# Editing an antibody against the UPF0213 protein H16_B0156

The target was UPF0213 protein H16_B0156 from Cupriavidus necator: MSADSAWYLYLLECTGDSIYTGITTDVARRFAEHLSGKGAKYTRSRKPIRVLGQLRFDTKSEALKAEIEIKRLSSTQKRAFCAQLPATEPAR

The starting binder was an antibody Fv: VH: QVQLQQSGPRLVRPSQTLSLTCAISGDSITNKLAAWSWIRQSPSRGLEWLGRTAYQNRWRNDYAVSVKSRITVNPDTSRNQFTLQLNSVTPEDTALYYCARTSLLRWYFDIWGQGTLVTVSS VL: QSALTQPASVSGSPGQSITISCTGTSSDIVDNEFLSWYQQHPDKAPKVLLYEVSKRPSGVSSRFSGSKSGNTASLTISGLQAEDQADYHCSSLGKGNRWVFGGGTKLTVL

Binder residues are marked HC (heavy chain) or LC (light chain), and residues without either prefix belong to the target. Numbering runs sequentially along each chain and follows no antibody scheme.

The site spanned a strand (Gln54 to Arg56), a helical surface (Glu69 to Gln84) and the loop after it. At the start, CDR-H1 and CDR-H2 met the strand, with CDR-H2 also reaching the loop. CDR-H3 lay against the helices, and the light chain gathered around Gln77.

Every structure and outcome here reflects a model's prediction, and none was measured in a lab. Each round altered the best design so far, called the template, and was compared with it.

## Round 1: HC K32E and LC E33Y

HC K32E with LC E33Y left computed binding about level. In CDR-H1, HC Lys32 had touched Leu55 and Phe57 and hydrogen-bonded to the Arg56 backbone, whereas glutamate only rested against Arg56. In CDR-L1, LC Tyr33 traded a Ser74 hydrogen bond for hydrophobic contact with Leu73 and Phe81. The pose shifted, and gains may have offset losses.

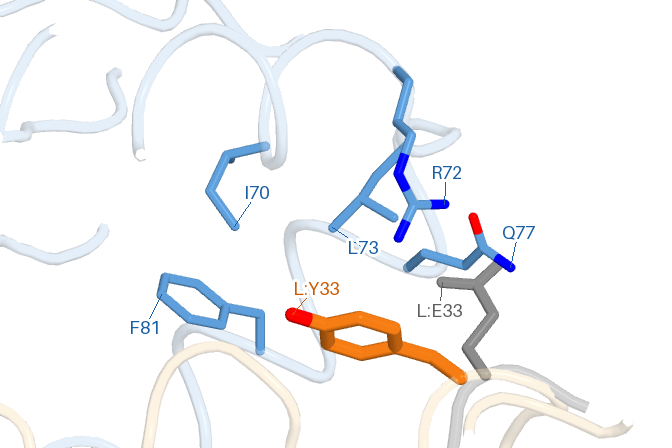
LC E33Y near Leu73, Gln77 and Phe81, with the old binder laid onto the new pose (old side chain gray, new one orange, target residues blue). These views use one predicted model apiece and draw its polar contacts as dashes; only those that persist from model to model count as bonds in the text.

## Round 2: LC K95S

LC K95S was predicted to be tolerated, without benefit. Neither lysine nor serine at this CDR-L3 position made lasting contact with the target, which probably explains the indifference.

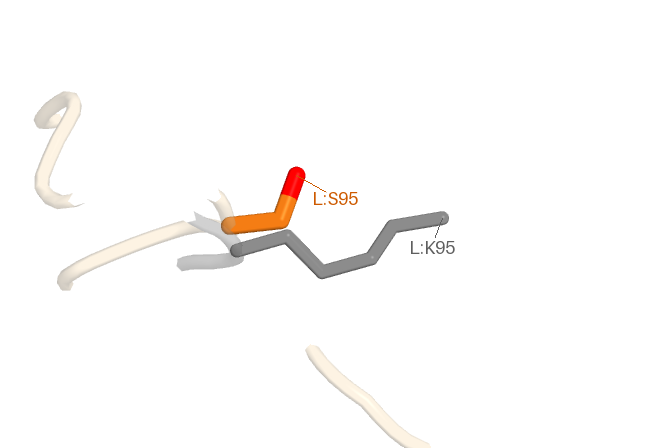
LC K95S, with no target residue near enough to draw.

## Round 3: HC N57L

HC N57L ranked worse. In CDR-H2, HC Asn57 had hydrogen-bonded to the backbone of Gln54 and Arg56, which leucine's side chain cannot do. A hydrophobic group may sit poorly beside that polar backbone, although the variant could not be placed reliably enough to tell.

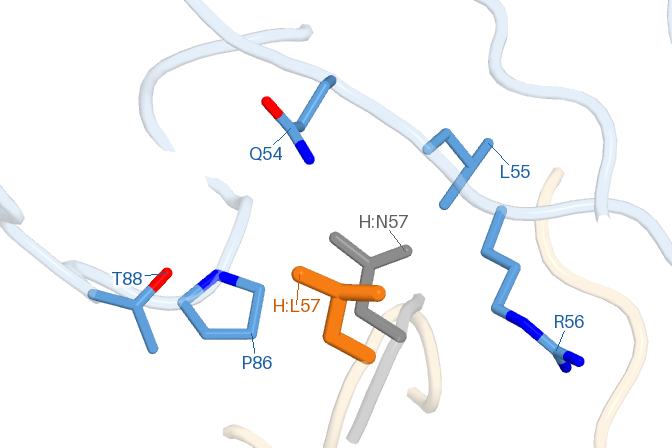
HC N57L beside Gln54, Leu55 and Arg56.

## Round 4: HC R60N

With HC R60N, the ranking hardly moved. HC Arg60 in CDR-H2 had hydrogen-bonded to the backbone of Ala83, Gln84 and Leu85. The shorter asparagine kept the bond to Gln84 and lay against Leu85 and Pro86, suggesting that arginine's reach and charge were dispensable.

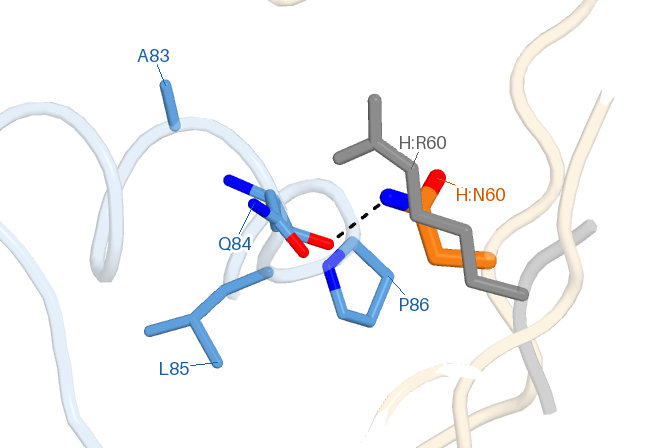
HC R60N with Ala83, Gln84, Leu85 and Pro86.

## Round 5: HC Q56N/R60K/Y108A

HC Q56N/R60K/Y108A was predicted to improve binding and replaced the starting design as the template. HC Asn56 in CDR-H2 retained glutamine's contacts with Leu55, Leu85 and Pro86 and added a hydrogen bond to the Gln54 backbone, while neighbouring HC Asn57 lost its bond to Arg56.

HC Lys60 gave up arginine's hydrogen bonds but lay along Gln84, Leu85 and Pro86. HC position 108 in CDR-H3 had no stable target contact before or after. The shorter amide at HC 56 may fit the strand better, but no substitution can take the credit alone.

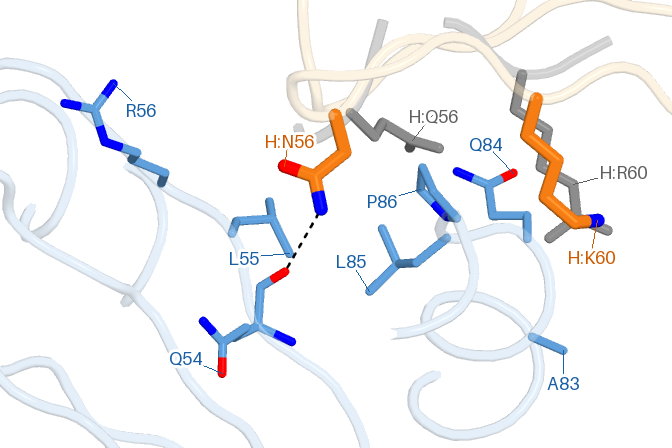
HC Q56N/R60K with Gln54, Leu55, Gln84, Leu85 and Pro86.

## Round 6: HC N56I/L105Y

HC N56I/L105Y ranked alongside the template. HC Ile56 preserved the hydrophobic contacts but lost the Gln54 hydrogen bond, while HC Asn57 regained its bond to Arg56, perhaps in compensation. In CDR-H3, HC Tyr105 touched Glu69 and Ile70, where leucine had touched Glu69 and Leu73.

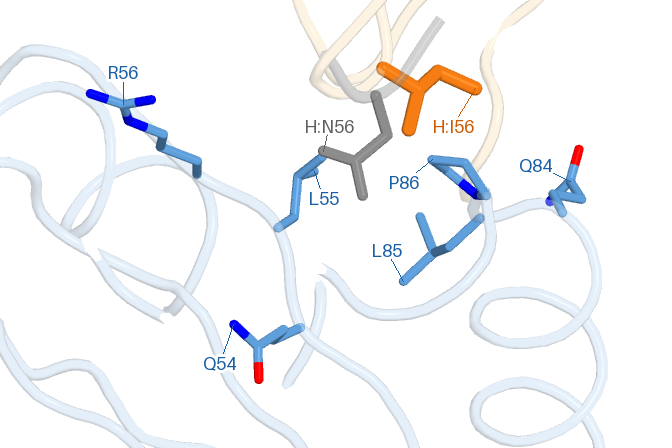
HC N56I near Gln54, Leu55, Leu85 and Pro86.

## Round 7: HC K60L/L105K and LC E52Y

Computed binding went down sharply with HC K60L/L105K and LC E52Y. No dependable pose emerged, so only the old contacts offer clues. HC Lys60 had lined the target loop, HC Leu105 had touched Leu73, and LC Glu52 in CDR-L2 had hydrogen-bonded to Gln77. A charge beside hydrophobic Leu73 or a bulky ring beside Gln77 could be costly, but the effects cannot be separated.

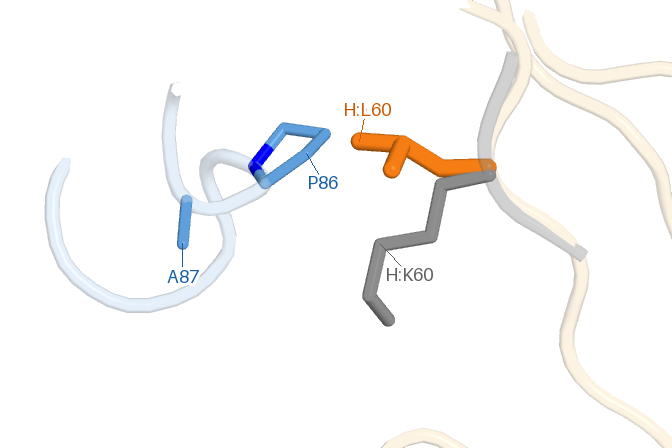
HC K60L near Pro86 and Ala87, with the old binder laid onto the new pose.

## Round 8: LC D31N/W99Y

LC D31N/W99Y made little difference to predicted binding. LC Asn31 in CDR-L1 lost aspartate's contact with Thr76, and LC Tyr99 in CDR-L3 grazed Gln84, where tryptophan had made no consistent contact. Both positions seemed peripheral.

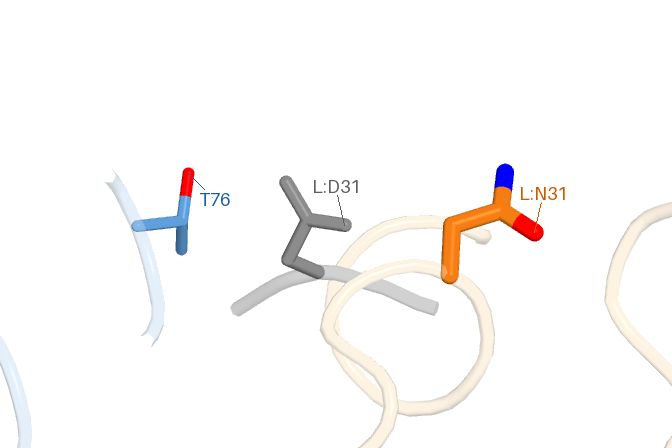
LC D31N beside Thr76.

## Round 9: HC N56L/N57Y and LC E33L

HC N56L/N57Y with LC E33L was predicted to be very damaging. The pose shifted, and HC Tyr57 spread across the strand and loop, hydrogen-bonding to the backbone from Gln54 to Arg56. However, HC Leu56 lost asparagine's bond to Gln54, LC Leu33 lost glutamate's bonds to Ser74 and Gln77, and the salt bridge between HC Arg58 and Glu89 disappeared. One well-connected residue apparently could not make up for polar contacts lost across the site.

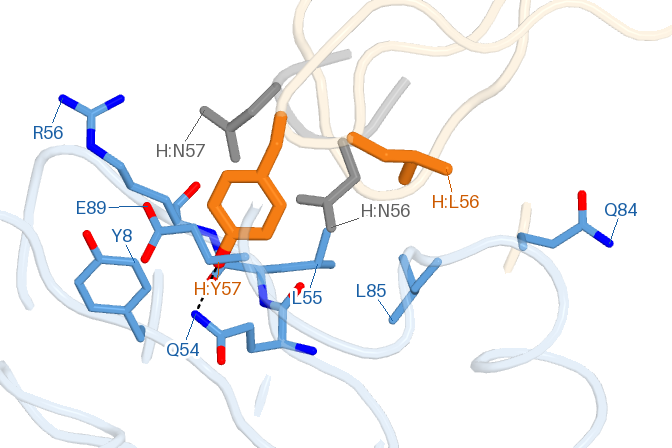
HC N56L/N57Y with Tyr8, Gln54, Leu55, Arg56 and Glu89.

## Round 10: HC L33D/R52D and LC F34L

The design with HC L33D/R52D and LC F34L ranked far worse, and its placement was uncertain. In the template, HC Leu33 in CDR-H1 had touched Ile70 and Phe81, HC Arg52 in CDR-H2 had hydrogen-bonded to Gln84, and LC Phe34 in CDR-L1 had covered Thr76, Gln77 and Ala80. Putting aspartate against a hydrophobic patch is one plausible cause, though the charge reversal and the lost ring may also have mattered.

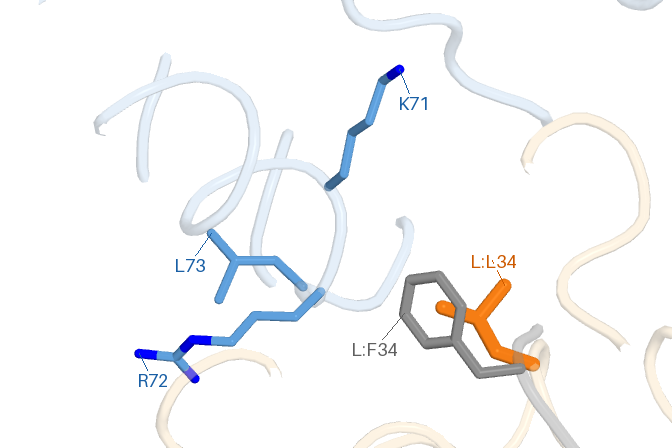
LC F34L near Lys71, Arg72 and Leu73, with the old binder laid onto the new pose.

## Round 11: HC W107F and LC V30G

Computed binding held steady under HC W107F and LC V30G, so neither was carried forward. HC Phe107 in CDR-H3 kept tryptophan's contacts with Gln77, Ala80 and Phe81 and also reached Gln84, so a smaller ring appeared sufficient. LC position 30 in CDR-L1 had no lasting target contact in either form.

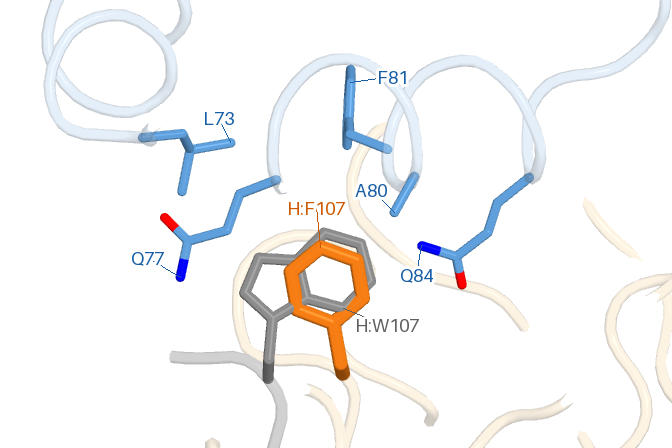
HC W107F against Gln77, Ala80, Phe81 and Gln84.

## Round 12: LC E33Q/E52L/N97L

LC E33Q/E52L/N97L was predicted to be tolerated but brought no gain. LC Gln33 lost the hydrogen bond to Ser74 while still bonding to Gln77. LC Leu52 only brushed Gln77, to which glutamate had bonded, and LC Leu97 in CDR-L3 turned a faint contact with Gln84 into a firmer one. Keeping a polar partner for Gln77 may have been enough.

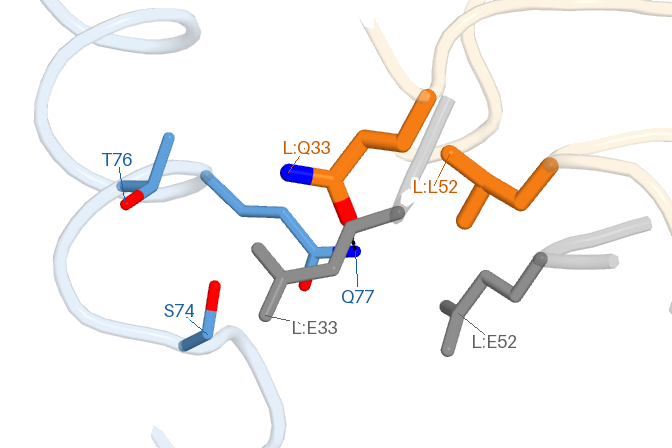
LC E33Q/E52L around Ser74, Thr76 and Gln77.

## Round 13: HC L105I and LC L93F

HC L105I with LC L93F was predicted to be advantageous, and both joined the template. HC Ile105 kept leucine's contacts with Glu69 and Leu73 and added Phe81. In CDR-L3, LC Phe93 settled against Gln84, where leucine had only skimmed Ala80, and the backbone of HC Leu104 gained a hydrogen bond to Gln84.

A closer fit against the helices may explain the gain, though neither substitution was tested alone. It came despite HC Arg106 now lying near the like-charged Arg72.

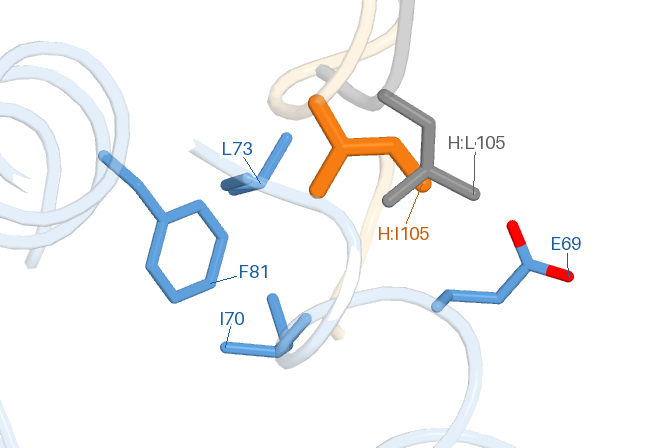
HC L105I among Glu69, Ile70, Leu73 and Phe81.

## Round 14: HC R52Q/L104H and LC N97K

The ranking was essentially unchanged by HC R52Q/L104H and LC N97K. HC Gln52 lost arginine's hydrogen bond to Gln84. HC His104 in CDR-H3 touched Phe81 and bonded to Gln84, as leucine had through its backbone, and LC Lys97 preserved asparagine's bond to the Ala83 backbone. Gln84 seemed to accept different arrangements of partners.

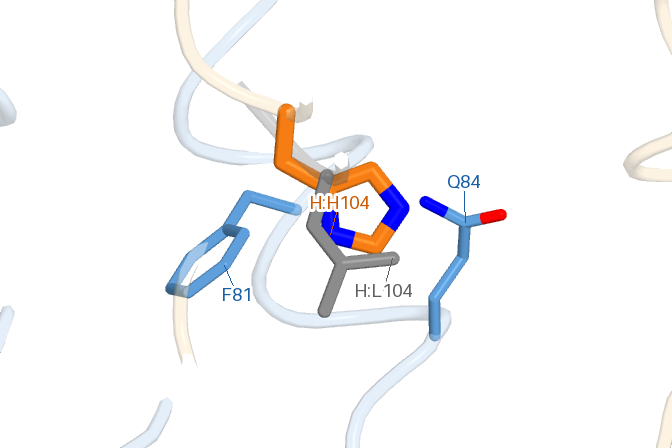
HC L104H beside Phe81 and Gln84.

## Round 15: HC N57S and LC D28L/V53L

HC N57S with LC D28L/V53L was predicted to impair binding. HC Asn57 by now only grazed Arg56, and serine made similarly faint contact with Arg56 and Thr88. Neither LC 28 in CDR-L1 nor LC 53 in CDR-L2 engaged the target steadily, before or after. HC Leu104 lost its bond to Gln84, but HC Asn56 gained hydrogen bonds, so the contacts do not clearly explain the decline.

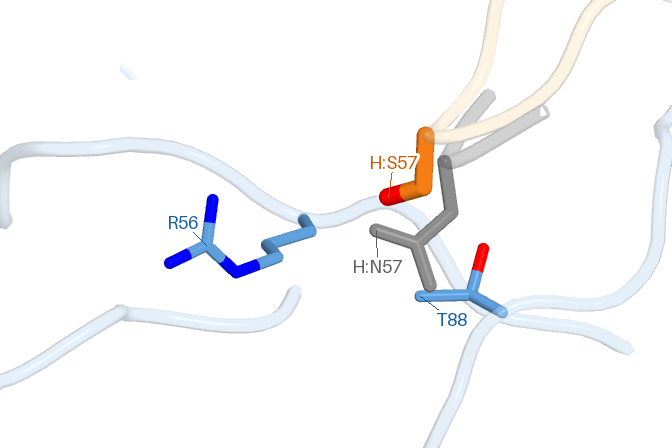
HC N57S near Arg56 and Thr88.

## Round 16: HC W107F

On its own, HC W107F ranked slightly better and entered the template. Tryptophan had touched Leu73, Gln77, Ala80 and Phe81, while phenylalanine touched only Gln77 and Ala80, so added contact cannot explain the gain. The same substitution had been neutral in round 11, with a companion and a different template, which suggests a small, context-dependent preference.

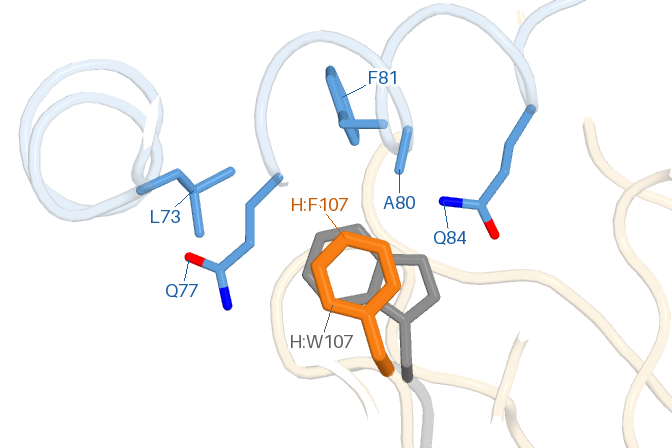
HC W107F with Leu73, Gln77, Ala80 and Phe81.

## Round 17: HC N57S and LC G94A

HC N57S paired with LC G94A left predicted binding where it was. Serine, like asparagine, just reached Arg56, and LC position 94 in CDR-L3 had no stable contact either way. This hints that the light-chain substitutions contributed to the decline in round 15, although the template had since changed.

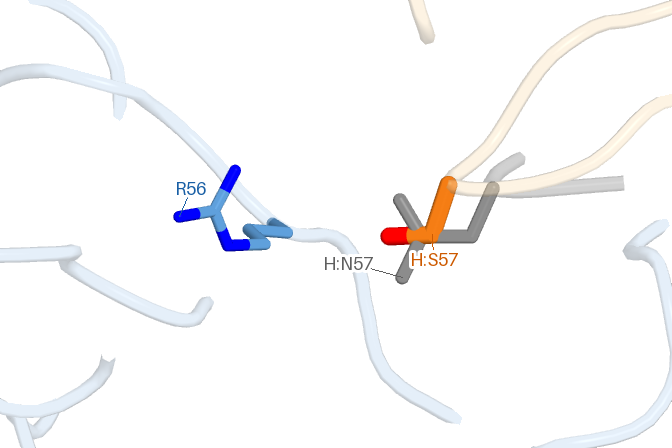
HC N57S beside Arg56.

## Round 18: HC R106K

HC R106K ranked about the same and was not adopted. In CDR-H3, HC Arg106 had sat close to Arg72, whereas lysine made only glancing contact with it. Either the repulsion was minor or another positive residue did little to relieve it.

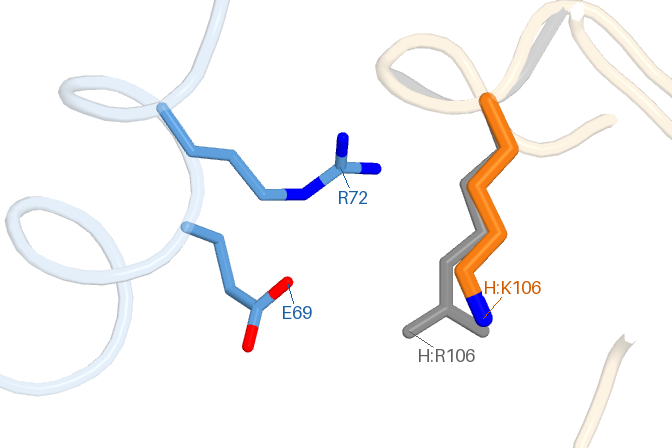
HC R106K near Glu69 and Arg72.

## The final design

The best design came from round 16 and ranked far better than the start, with a confidently predicted interface. It carried HC Q56N/R60K/L105I/W107F/Y108A and LC L93F.

Final sequence: VH: QVQLQQSGPRLVRPSQTLSLTCAISGDSITNKLAAWSWIRQSPSRGLEWLGRTAYNNRWKNDYAVSVKSRITVNPDTSRNQFTLQLNSVTPEDTALYYCARTSLIRFAFDIWGQGTLVTVSS VL: QSALTQPASVSGSPGQSITISCTGTSSDIVDNEFLSWYQQHPDKAPKVLLYEVSKRPSGVSSRFSGSKSGNTASLTISGLQAEDQADYHCSSFGKGNRWVFGGGTKLTVL

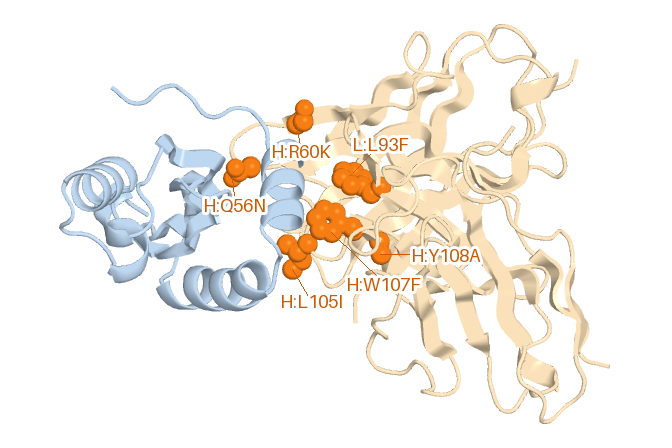
The final complex, with the target pale blue, the binder pale orange and side chains that differ from the start as orange spheres.

## What this target wants from a binder

Against the helices, the predictions favored hydrophobic side chains: leucine at HC 33 and isoleucine at HC 105 by Phe81, phenylalanine at HC 107 and LC 34 over Gln77 and Ala80, and phenylalanine at LC 93 by Gln84. Larger rings at HC 105 or HC 107 showed no advantage.

Around that core, they favored polar partners. HC Lys32 and HC Asn56 bonded to the strand backbone, HC Arg58 paired with Glu89, and HC Lys60 lined the loop. HC Arg52 and the HC Leu104 backbone met Gln84, while LC Glu33 and LC Glu52 met Gln77. Several of these bonds could be traded away without a predicted cost.

The predictions argued against leucine at HC 57, where small polar asparagine or serine was acceptable. They also disfavored combinations that put charge at HC 33 or HC 105, or that replaced polar residues with bulky or hydrophobic ones at the strand and Gln77 together. Those warnings came from grouped substitutions, so they apply most firmly to the combinations.